A protein surface that sets a cluster of arginines beside exposed hydrophobic side chains poses a double problem: a binder has to accommodate charges that prefer to stay hydrated while shielding the nonpolar patch from water. Such a site was the subject here, on the C-terminal McjB-type domain of a Frankiaceae protein, annotated as a microcin J25-processing protein McjB C-terminal domain-containing protein. The binder was a nanobody (VHH), numbered sequentially along its chain and not by an antibody scheme.

Target sequence: MVAVPVVAVARGLTRLPPRRLRRVMEMLAAGTRPAGYGQTLAAMEAVTAVSRTCRGQAGCLPRAVATALFCRVSGRWPTWRTGVRVAGSFAAHAWVEADGLTVGESFPPDAFRPVITVRSRPRGRVRSR

Starting nanobody: EVQLVESGGGVVQPGGSLRLSCAASGFTFEDYYMSWVRQAPGKGPEWVSSILDDDDDTLYADSVKGRFTISRDNSKNTLYLQMNSLRPEDTALYYCARDEFFKFGSGLPVSSQGTLVTVSS

A model of the two together, with the target as the first chain:
């Protein structure tokens, strides 16, 4: 099962400081095509099936990282994001998007303001960011 | 050992300015994104601003956009918030916070006392 080693790598990556995690995710997104919604949802279900850490509210970061890594195995990448709640109590969240939709989240569209966004980048392009 | 110490608060008149500082220690400051959060009397915490790598990589709550400027000096391990055109509704205890994305759902990584800003005529 590919999900087990993917979750193990994701747990290791979530120990990095956020700036370094962003850089690693940007490197992994290079040379990929966008993941579709169905593929991304299946990836999320696969990683949560093998990892209790990825299932809880506190598990949003490892879940989002592992989901992206799972898609990466087949050369695909969902949009990976982190953000902050813009109203009410202070909170942070991590999630993935595919086909313009959040995957596996039920928050209103304006609940979180994205802080970090890592999109798939096609092969052969050079980006400064 | 992570410590965040805020300073620069005070009492100012509406339309006035203040500059808040946050001295950081116990971690590699330049590796972390930083935020300002405020808590007005009788209310819960409210996100104000975040800075990622440098001054070009900043975000602001709509209520402060155009009036507040977040910045950082990695050589001094210091985060800043320049507050201009202050209004009575900006009255709050202001806290700096290290990037919360690191441990979602675990609460704030560092507790601090904050610095009080009072905007009053």
């Amino acid at each position: 099962m590919v999900a087990v080693p993917v979750v193990a790598v994701a747990r290791g990556l979530t120990r990095l400081p956020p700036r370094r995690l962003r850089r690693v995710m940007e490197m992994l997104a290079a040379g990929t095509r966008p993941a579709g919604y169905g593929q991304t949802l299946a990836a999320m279900e696969a990683v949560t099936a093998v990892s209790r850490t990825c299932r809880g509210q506190a598990g949003c970061l490892p879940r989002a990282v592992a989901t992206a890594l799972f898609c990466r195995v087949s050369g695909r990448w969902p949009t990976w994001r982190t953000g902050v709640r813009v109203a009410g109590s202070f909170a942070a969240h991590a999630w993935v998007e595919a086909d313009g939709l959040t995957v596996g989240e039920s928050f209103p569209p304006d609940a979180f303001r994205p802080v970090i966004t890592v999109r798939s980048r096609p092969r052969g392009r050079v980006r400064s960011r | 050992e992570v410590q965040l110490v805020e300073s620069g608060g005070g009492v100012v008149q509406p339309g006035g300015s203040l500059r808040l500082s946050c001295a950081a220690s116990g971690f590699t400051f330049e590796d972390y994104y930083m935020s300002w959060v405020r808590q007005a009397p009788g209310k819960g915490p409210e996100w104000v601003s975040s800075i990622l790598d440098d001054d070009d990589d900043t975000l602001y709550a709509d209520s402060v956009k155009g009036r507040f400027t977040i910045s950082r000096d990695n050589s001094k391990n210091t985060l800043y918030l320049q507050m201009n055109s202050l209004r009575p509704e900006d009255t709050a205890l202001y806290y700096c916070a290290r990037d919360e994305f690191f441990k979602f759902g675990s609460g704030l990584p560092v507790s601090s006392q904050g610095t009080l800003v009072t905007v009053s005529s």

All structures and outcomes were computed, with effects on binding inferred from models of the complex and never measured. Each step made one or more replacements in the baseline, meaning the best design up to that point.

In the starting model, binder Asp31, Asp53 and Asp57 formed salt bridges with a helical cluster of target arginines, Arg19, Arg20 and Arg22. Binder Tyr32 and Tyr33 lay against target Pro18, while the framework residues Val37 and Trp47 of the binder met target Phe90.

The first step was Phe104Met, which was predicted to bind about as well as the baseline. Binder Phe104 had no persistent contact in the starting model, and methionine only grazed target Gln57 and Ala58, while binder Tyr32 came away from target Pro17. Exchanging one loosely engaged hydrophobic side chain for another apparently mattered little, and the starting design was retained.

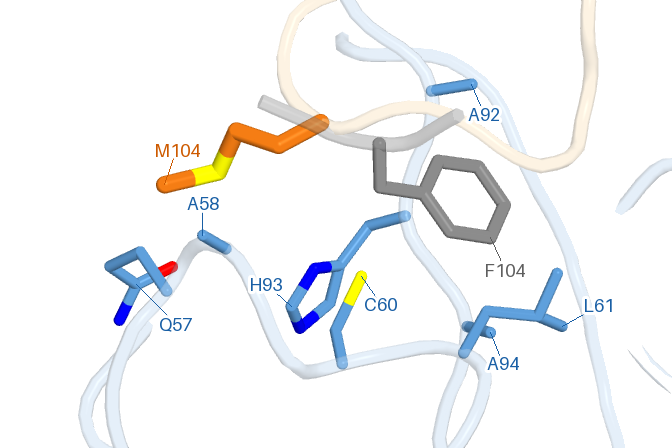
Phe104Met near target Gln57, Ala58 and Leu61, with the old side chain in gray, the new one in orange and target residues in blue. These views use one predicted model apiece and draw its polar contacts as dashes; a bond that most other predictions lack is treated as absent in the text.

Carrying Leu52Thr+Glu100Pro+Phe102Tyr, the nanobody was predicted to be a stronger binder than the baseline. Binder Glu100 had lacked a steady partner, whereas proline rested against target Phe90 and Ala92. Thr52 kept only a trace of the leucine's contact with target Val115, and Tyr102 lost the phenylalanine's faint contacts. Elsewhere, binder Ser35 met target Phe90 as binder Trp47 left it, and binder Pro45 gained a backbone hydrogen bond to target Gly88, although the salt bridge from binder Asp62 to target Arg113 disappeared. A rigid, nonpolar proline plausibly suited this patch better than a carboxylate, but its contribution was not isolated. All three replacements entered the baseline.

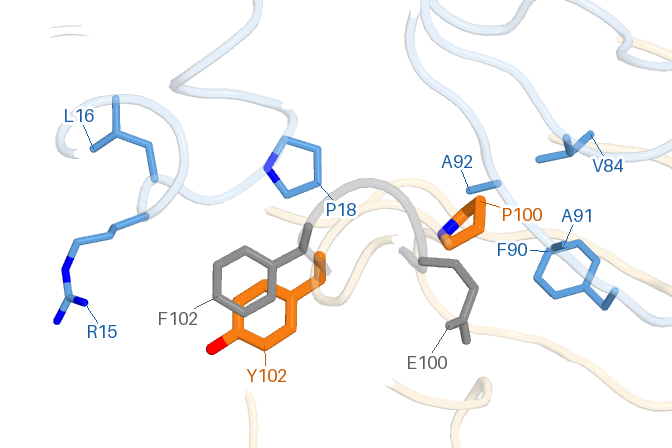
Glu100Pro and Phe102Tyr with target Pro18, Val84, Phe90 and Ala92.

With Asp57Trp+Pro100Val, predicted binding worsened. Binder Asp57 had paired with target Arg22, and tryptophan exchanged that salt bridge for a glancing touch on target Val115. Val100 still reached target Phe90 but no longer Ala92, and the backbone bond to target Gly88 was lost. New packing by binder Phe101 on target Val84 and Val115 evidently did not compensate. Either replacement could have been responsible, and neither was kept.

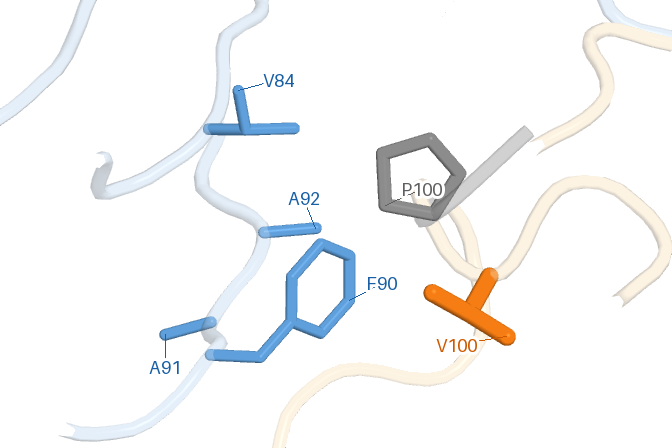
Pro100Val beside target Val84, Phe90 and Ala92.

After Asp31Leu+Gly105Asn, the modelled interface was about as stable as before. Binder Leu31 preserved the packing on target Pro17 but gave up the aspartate's salt bridge to Arg20 and backbone hydrogen bond to Arg19. Binder position 105 merely brushed target Ala58 in either form. Exposed polar bonds compete with water, which may explain why their loss cost so little. The baseline did not change.

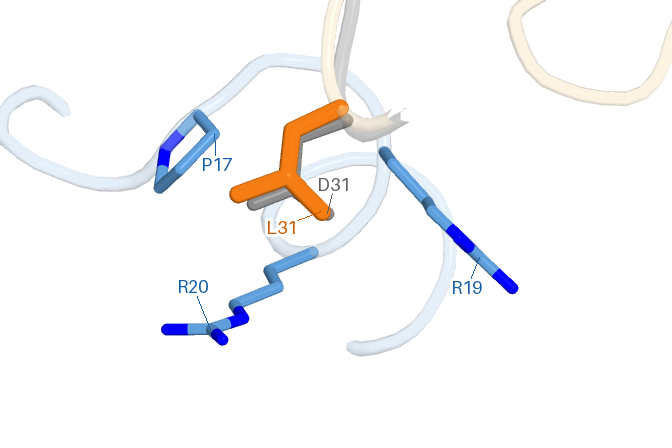
Asp31Leu with target Pro17, Arg19 and Arg20.

Relative to the baseline, Ser35Glu was predicted to bind far worse. Binder Ser35 had sat against target Phe90, and with glutamate there the nanobody could not be placed reliably on the target. No new contacts could therefore be read, but a longer, charged side chain was probably hard to accommodate next to an aromatic ring. Serine stayed.

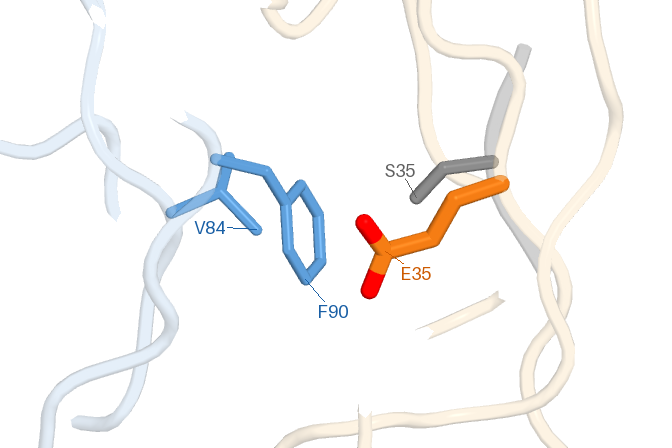
Ser35Glu with target Val84 and Phe90.

Carrying Tyr32Trp+Phe101Tyr, the design was expected to be a weaker binder than the baseline. Binder Trp32 touched target Pro18 as tyrosine had. Binder Phe101 had lain among target Pro18, Leu61, Thr82 and Ile116; tyrosine traded Ile116 for Leu21 and added a hydrogen bond to the backbone of target Leu16. However, the backbone bonds from binder Pro45 to target Gly88 and from binder Trp47 to target Val86 both vanished. A local gain may thus have been outweighed by losses along the framework, and the pair was dropped.

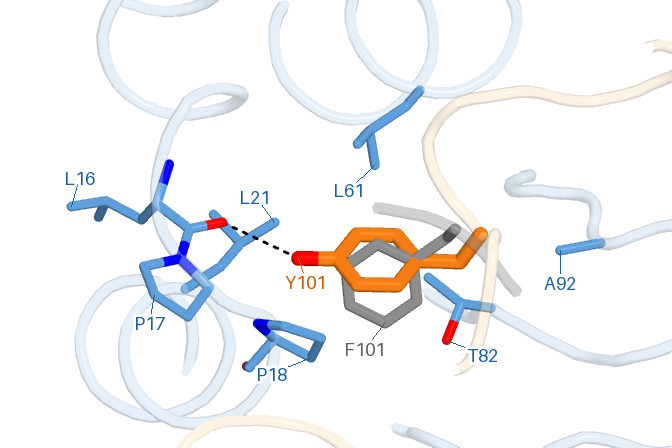
Phe101Tyr among target Leu16, Pro18, Leu21, Leu61 and Thr82.

For Asp53Tyr+Pro100Ile, the computed verdict was poorer binding. Binder Tyr53 leaned on target Arg19, which the aspartate had only skimmed in this baseline, but Ile100 held neither of the proline's contacts with target Phe90 and Ala92. The backbone bonds to target Val86 and Gly88 were again absent. Both β-branched substitutes for Pro100 had now appeared in rejected designs, which suggested a poor fit, although each had come with another replacement.

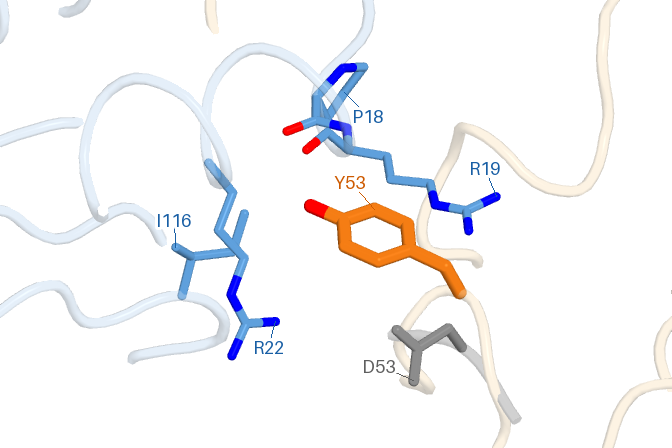
Asp53Tyr with target Pro18, Arg19 and Arg22.

The interface after Glu30Asp+Phe104Ile+Pro109Tyr was predicted to be less stable. Binder position 30 remained at the fringe of target Arg19. In this baseline, unlike the starting model, binder Phe104 lay against target Cys60, Leu61, Ala92 and His93, and binder Pro109 against target Phe90. Neither Ile104 nor Tyr109 found a lasting partner. Lost packing was a reasonable explanation, though the cost could not be divided between the positions, and the baseline stood.

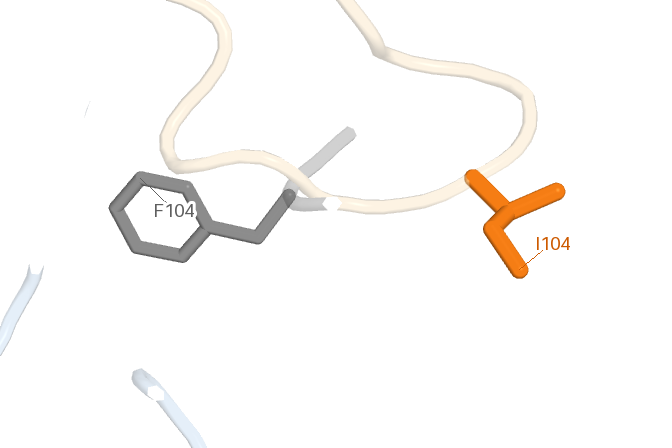
Phe104Ile, with the old binder superimposed on the new pose and no target residue near enough to draw.

Compared with the baseline, Asp57Phe+Tyr102Gly was expected to bind far worse, and it yielded no trustworthy pose. Binder Asp57 had supplied the salt bridge to target Arg22, whereas Tyr102 had no steady contact to lose. This was the second setback involving an aromatic residue at position 57, which hinted that the charge pair mattered, but glycine might also have loosened the loop around position 102. Both replacements were discarded.

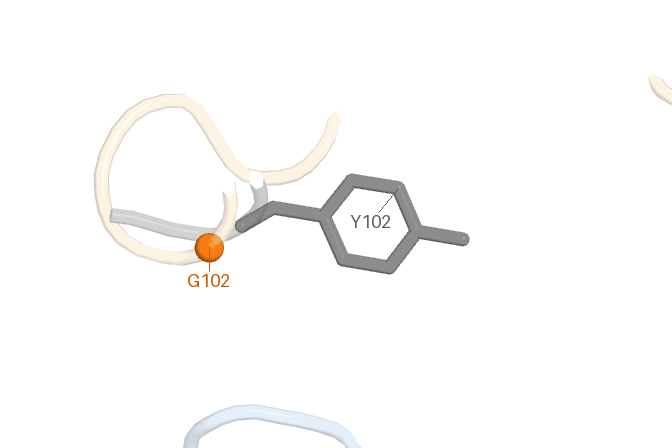
Tyr102Gly, with no target residue within drawing range.

With Tyr33Thr+Ser50Leu, the nanobody was predicted to be a much weaker binder, again without a dependable placement. Binder Tyr33 had packed against target Arg19, Val115 and Ile116 and hydrogen-bonded to Arg22, while binder Ser50 lay just within reach of target Val84 and Val115. Threonine was probably too short to span the tyrosine's partners, and leucine may have crowded the neighbouring space. The step could not separate these possibilities and was not carried forward.

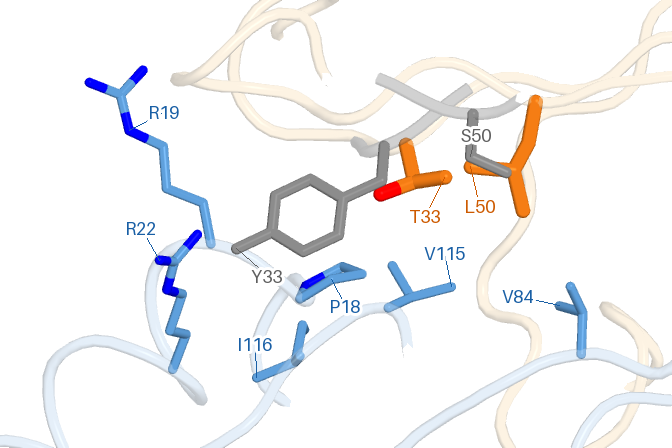
Tyr33Thr and Ser50Leu with target Arg19, Arg22, Val84, Val115 and Ile116.

Ser35Gly worsened predicted binding sharply and was also rejected. Where binder Ser35 had touched target Phe90, glycine offered no side chain, and the model settled on no convincing arrangement. Since glutamate had fared similarly, excess bulk or charge could not be the whole explanation. The position seemed to need a small side chain, perhaps to fill the space by Phe90 or to support the nanobody's own structure.

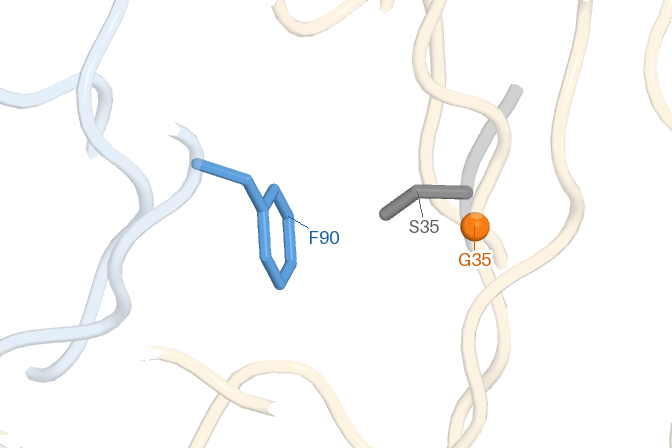
Ser35Gly beside target Phe90.

After Tyr33Trp+Pro100Gly+Phe104Met, the computed interface was roughly as stable as the baseline's. Binder Trp33 lost the tyrosine's contacts with target Arg19 and Arg22 but spread over Pro18, Thr82, Gly83 and Val84 while retaining Val115 and Ile116. Gly100 gave up the proline's packing, and Met104 settled against target Ala58, Leu61 and Pro62. Gains and losses may have cancelled, so Pro100 was not indispensable in this setting. The baseline was retained.

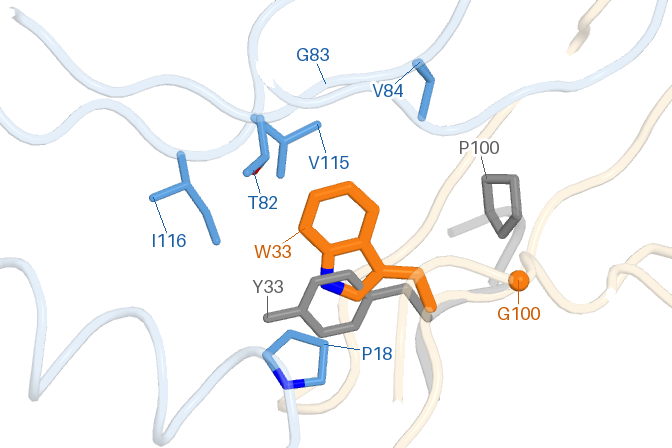
Tyr33Trp and Pro100Gly with target Pro18, Thr82, Val84, Val115 and Ile116, the old binder superimposed on the new pose.

Relative to the baseline, Phe104Gly was predicted to bind better. Removing the ring ended its packing on target Cys60, Leu61, Ala92 and His93, but Gly104 formed a backbone hydrogen bond with target Thr14. Meanwhile binder Phe101 left target Pro18 and took up Cys60, His93 and Ala94, partly occupying the vacated surface. Glycine plausibly let the loop rearrange, a shift not seen with methionine or isoleucine. Because this replacement came alone, the gain could be assigned to it, and it joined the baseline.

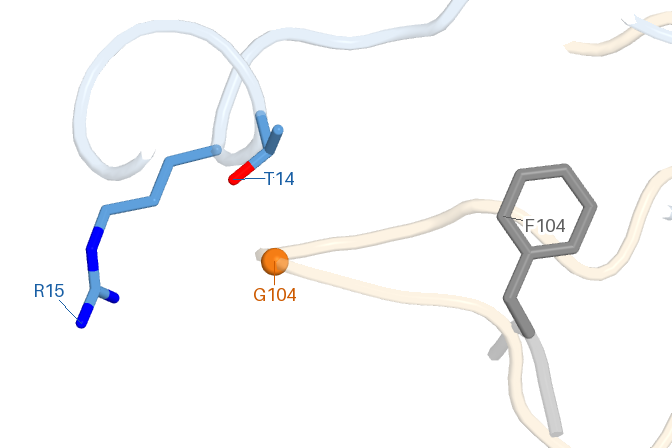
Phe104Gly with target Thr14 and Arg15, the old binder overlaid on the new pose.

Carrying Tyr102Pro+Lys103Asp, the design was modelled as a stronger binder than the baseline. Binder Pro102 lightly touched target Thr14, Arg15, Leu16 and Leu61, where tyrosine had held no contact, and Asp103 lost the lysine's slight approach to Thr14 and Arg15. Binder Tyr32 and Tyr33 gained packing on target Pro17 and Arg19, respectively, while the hydrogen bond from binder Gly104 disappeared. These contacts did not clearly explain the gain. Proline may have stiffened the loop, and exchanging lysine for aspartate may have suited the arginine-rich surface. Both replacements were adopted.

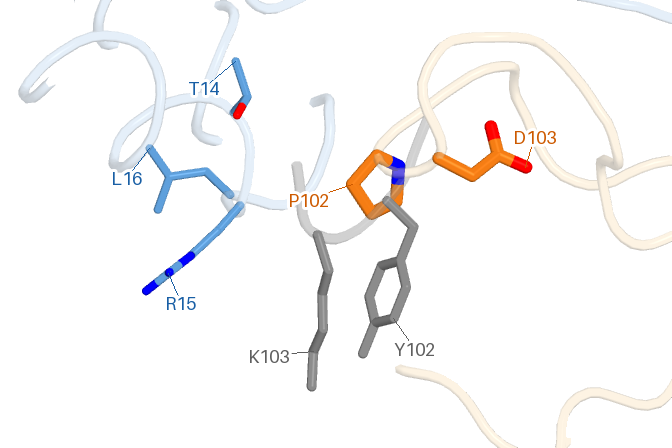
Tyr102Pro and Lys103Asp near target Thr14, Arg15 and Leu16.

For Asp99Leu, the prediction was that binding worsened. Binder Asp99 had rested on target Pro18, whereas leucine packed against target Val84 and Val115. At the same time, binder Pro45 lost its backbone bond to target Gly88 and its packing on Gly88 and Ser89. The new hydrophobic contact may have shifted the nanobody away from that loop, and aspartate was kept.

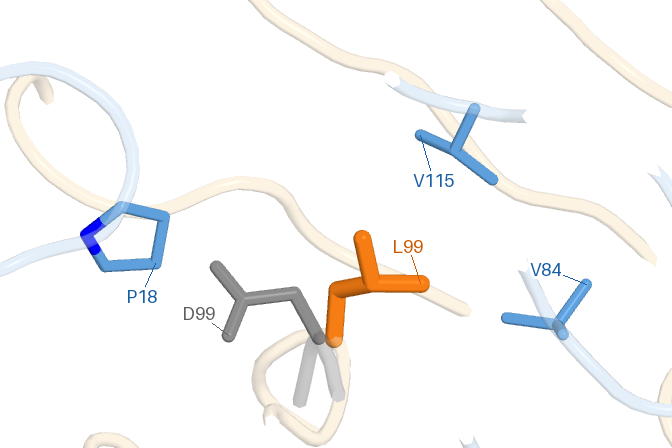
Asp99Leu with target Pro18, Val84 and Val115.

The best design overall thus carried Leu52Thr+Glu100Pro+Phe102Pro+Lys103Asp+Phe104Gly. It was predicted to bind far better than the starting nanobody, and its interface was modelled with confidence.

Final nanobody: EVQLVESGGGVVQPGGSLRLSCAASGFTFEDYYMSWVRQAPGKGPEWVSSITDDDDDTLYADSVKGRFTISRDNSKNTLYLQMNSLRPEDTALYYCARDPFPDGGSGLPVSSQGTLVTVSS

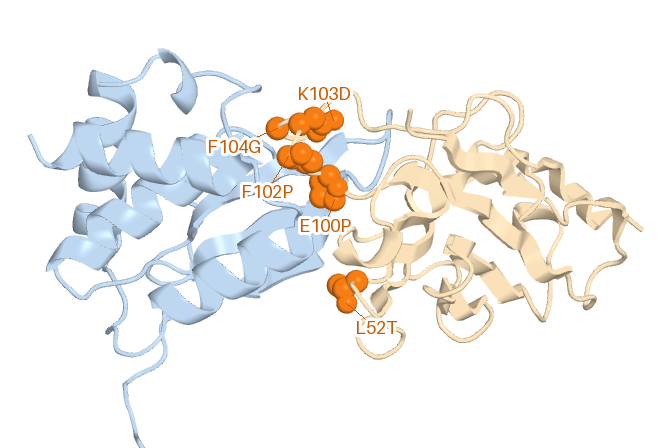
The whole final complex, with the target in pale blue, the binder in pale orange and side chains that differ from the start as orange spheres.

Taken together, the predictions favored a binder that met the target's arginine helix with acidic and aromatic side chains. Binder Asp57 paired with target Arg22, and a large aromatic at binder position 33 reached from that helix to target Ile116, although the evidence for both came from combined replacements. The charge on binder Asp31 appeared more dispensable. On the hydrophobic side, the models favored serine at binder position 35 against target Phe90, with binder Pro45 and Trp47 bonded through their backbones to target Gly88 and Val86.

In the binder's long loop, the preferred combination was Asp99, prolines at 100 and 102, Phe101 against target Leu61, Thr82 and Ala92, aspartate at 103 and glycine at 104. The predictions argued against glutamate or glycine at binder position 35 and leucine at 99, and less conclusively against aromatics at 57 and β-branched residues at 33 or 100. They also disfavored new side-chain contacts that came at the expense of the backbone pairing with the target's Val86 to Gly88 loop.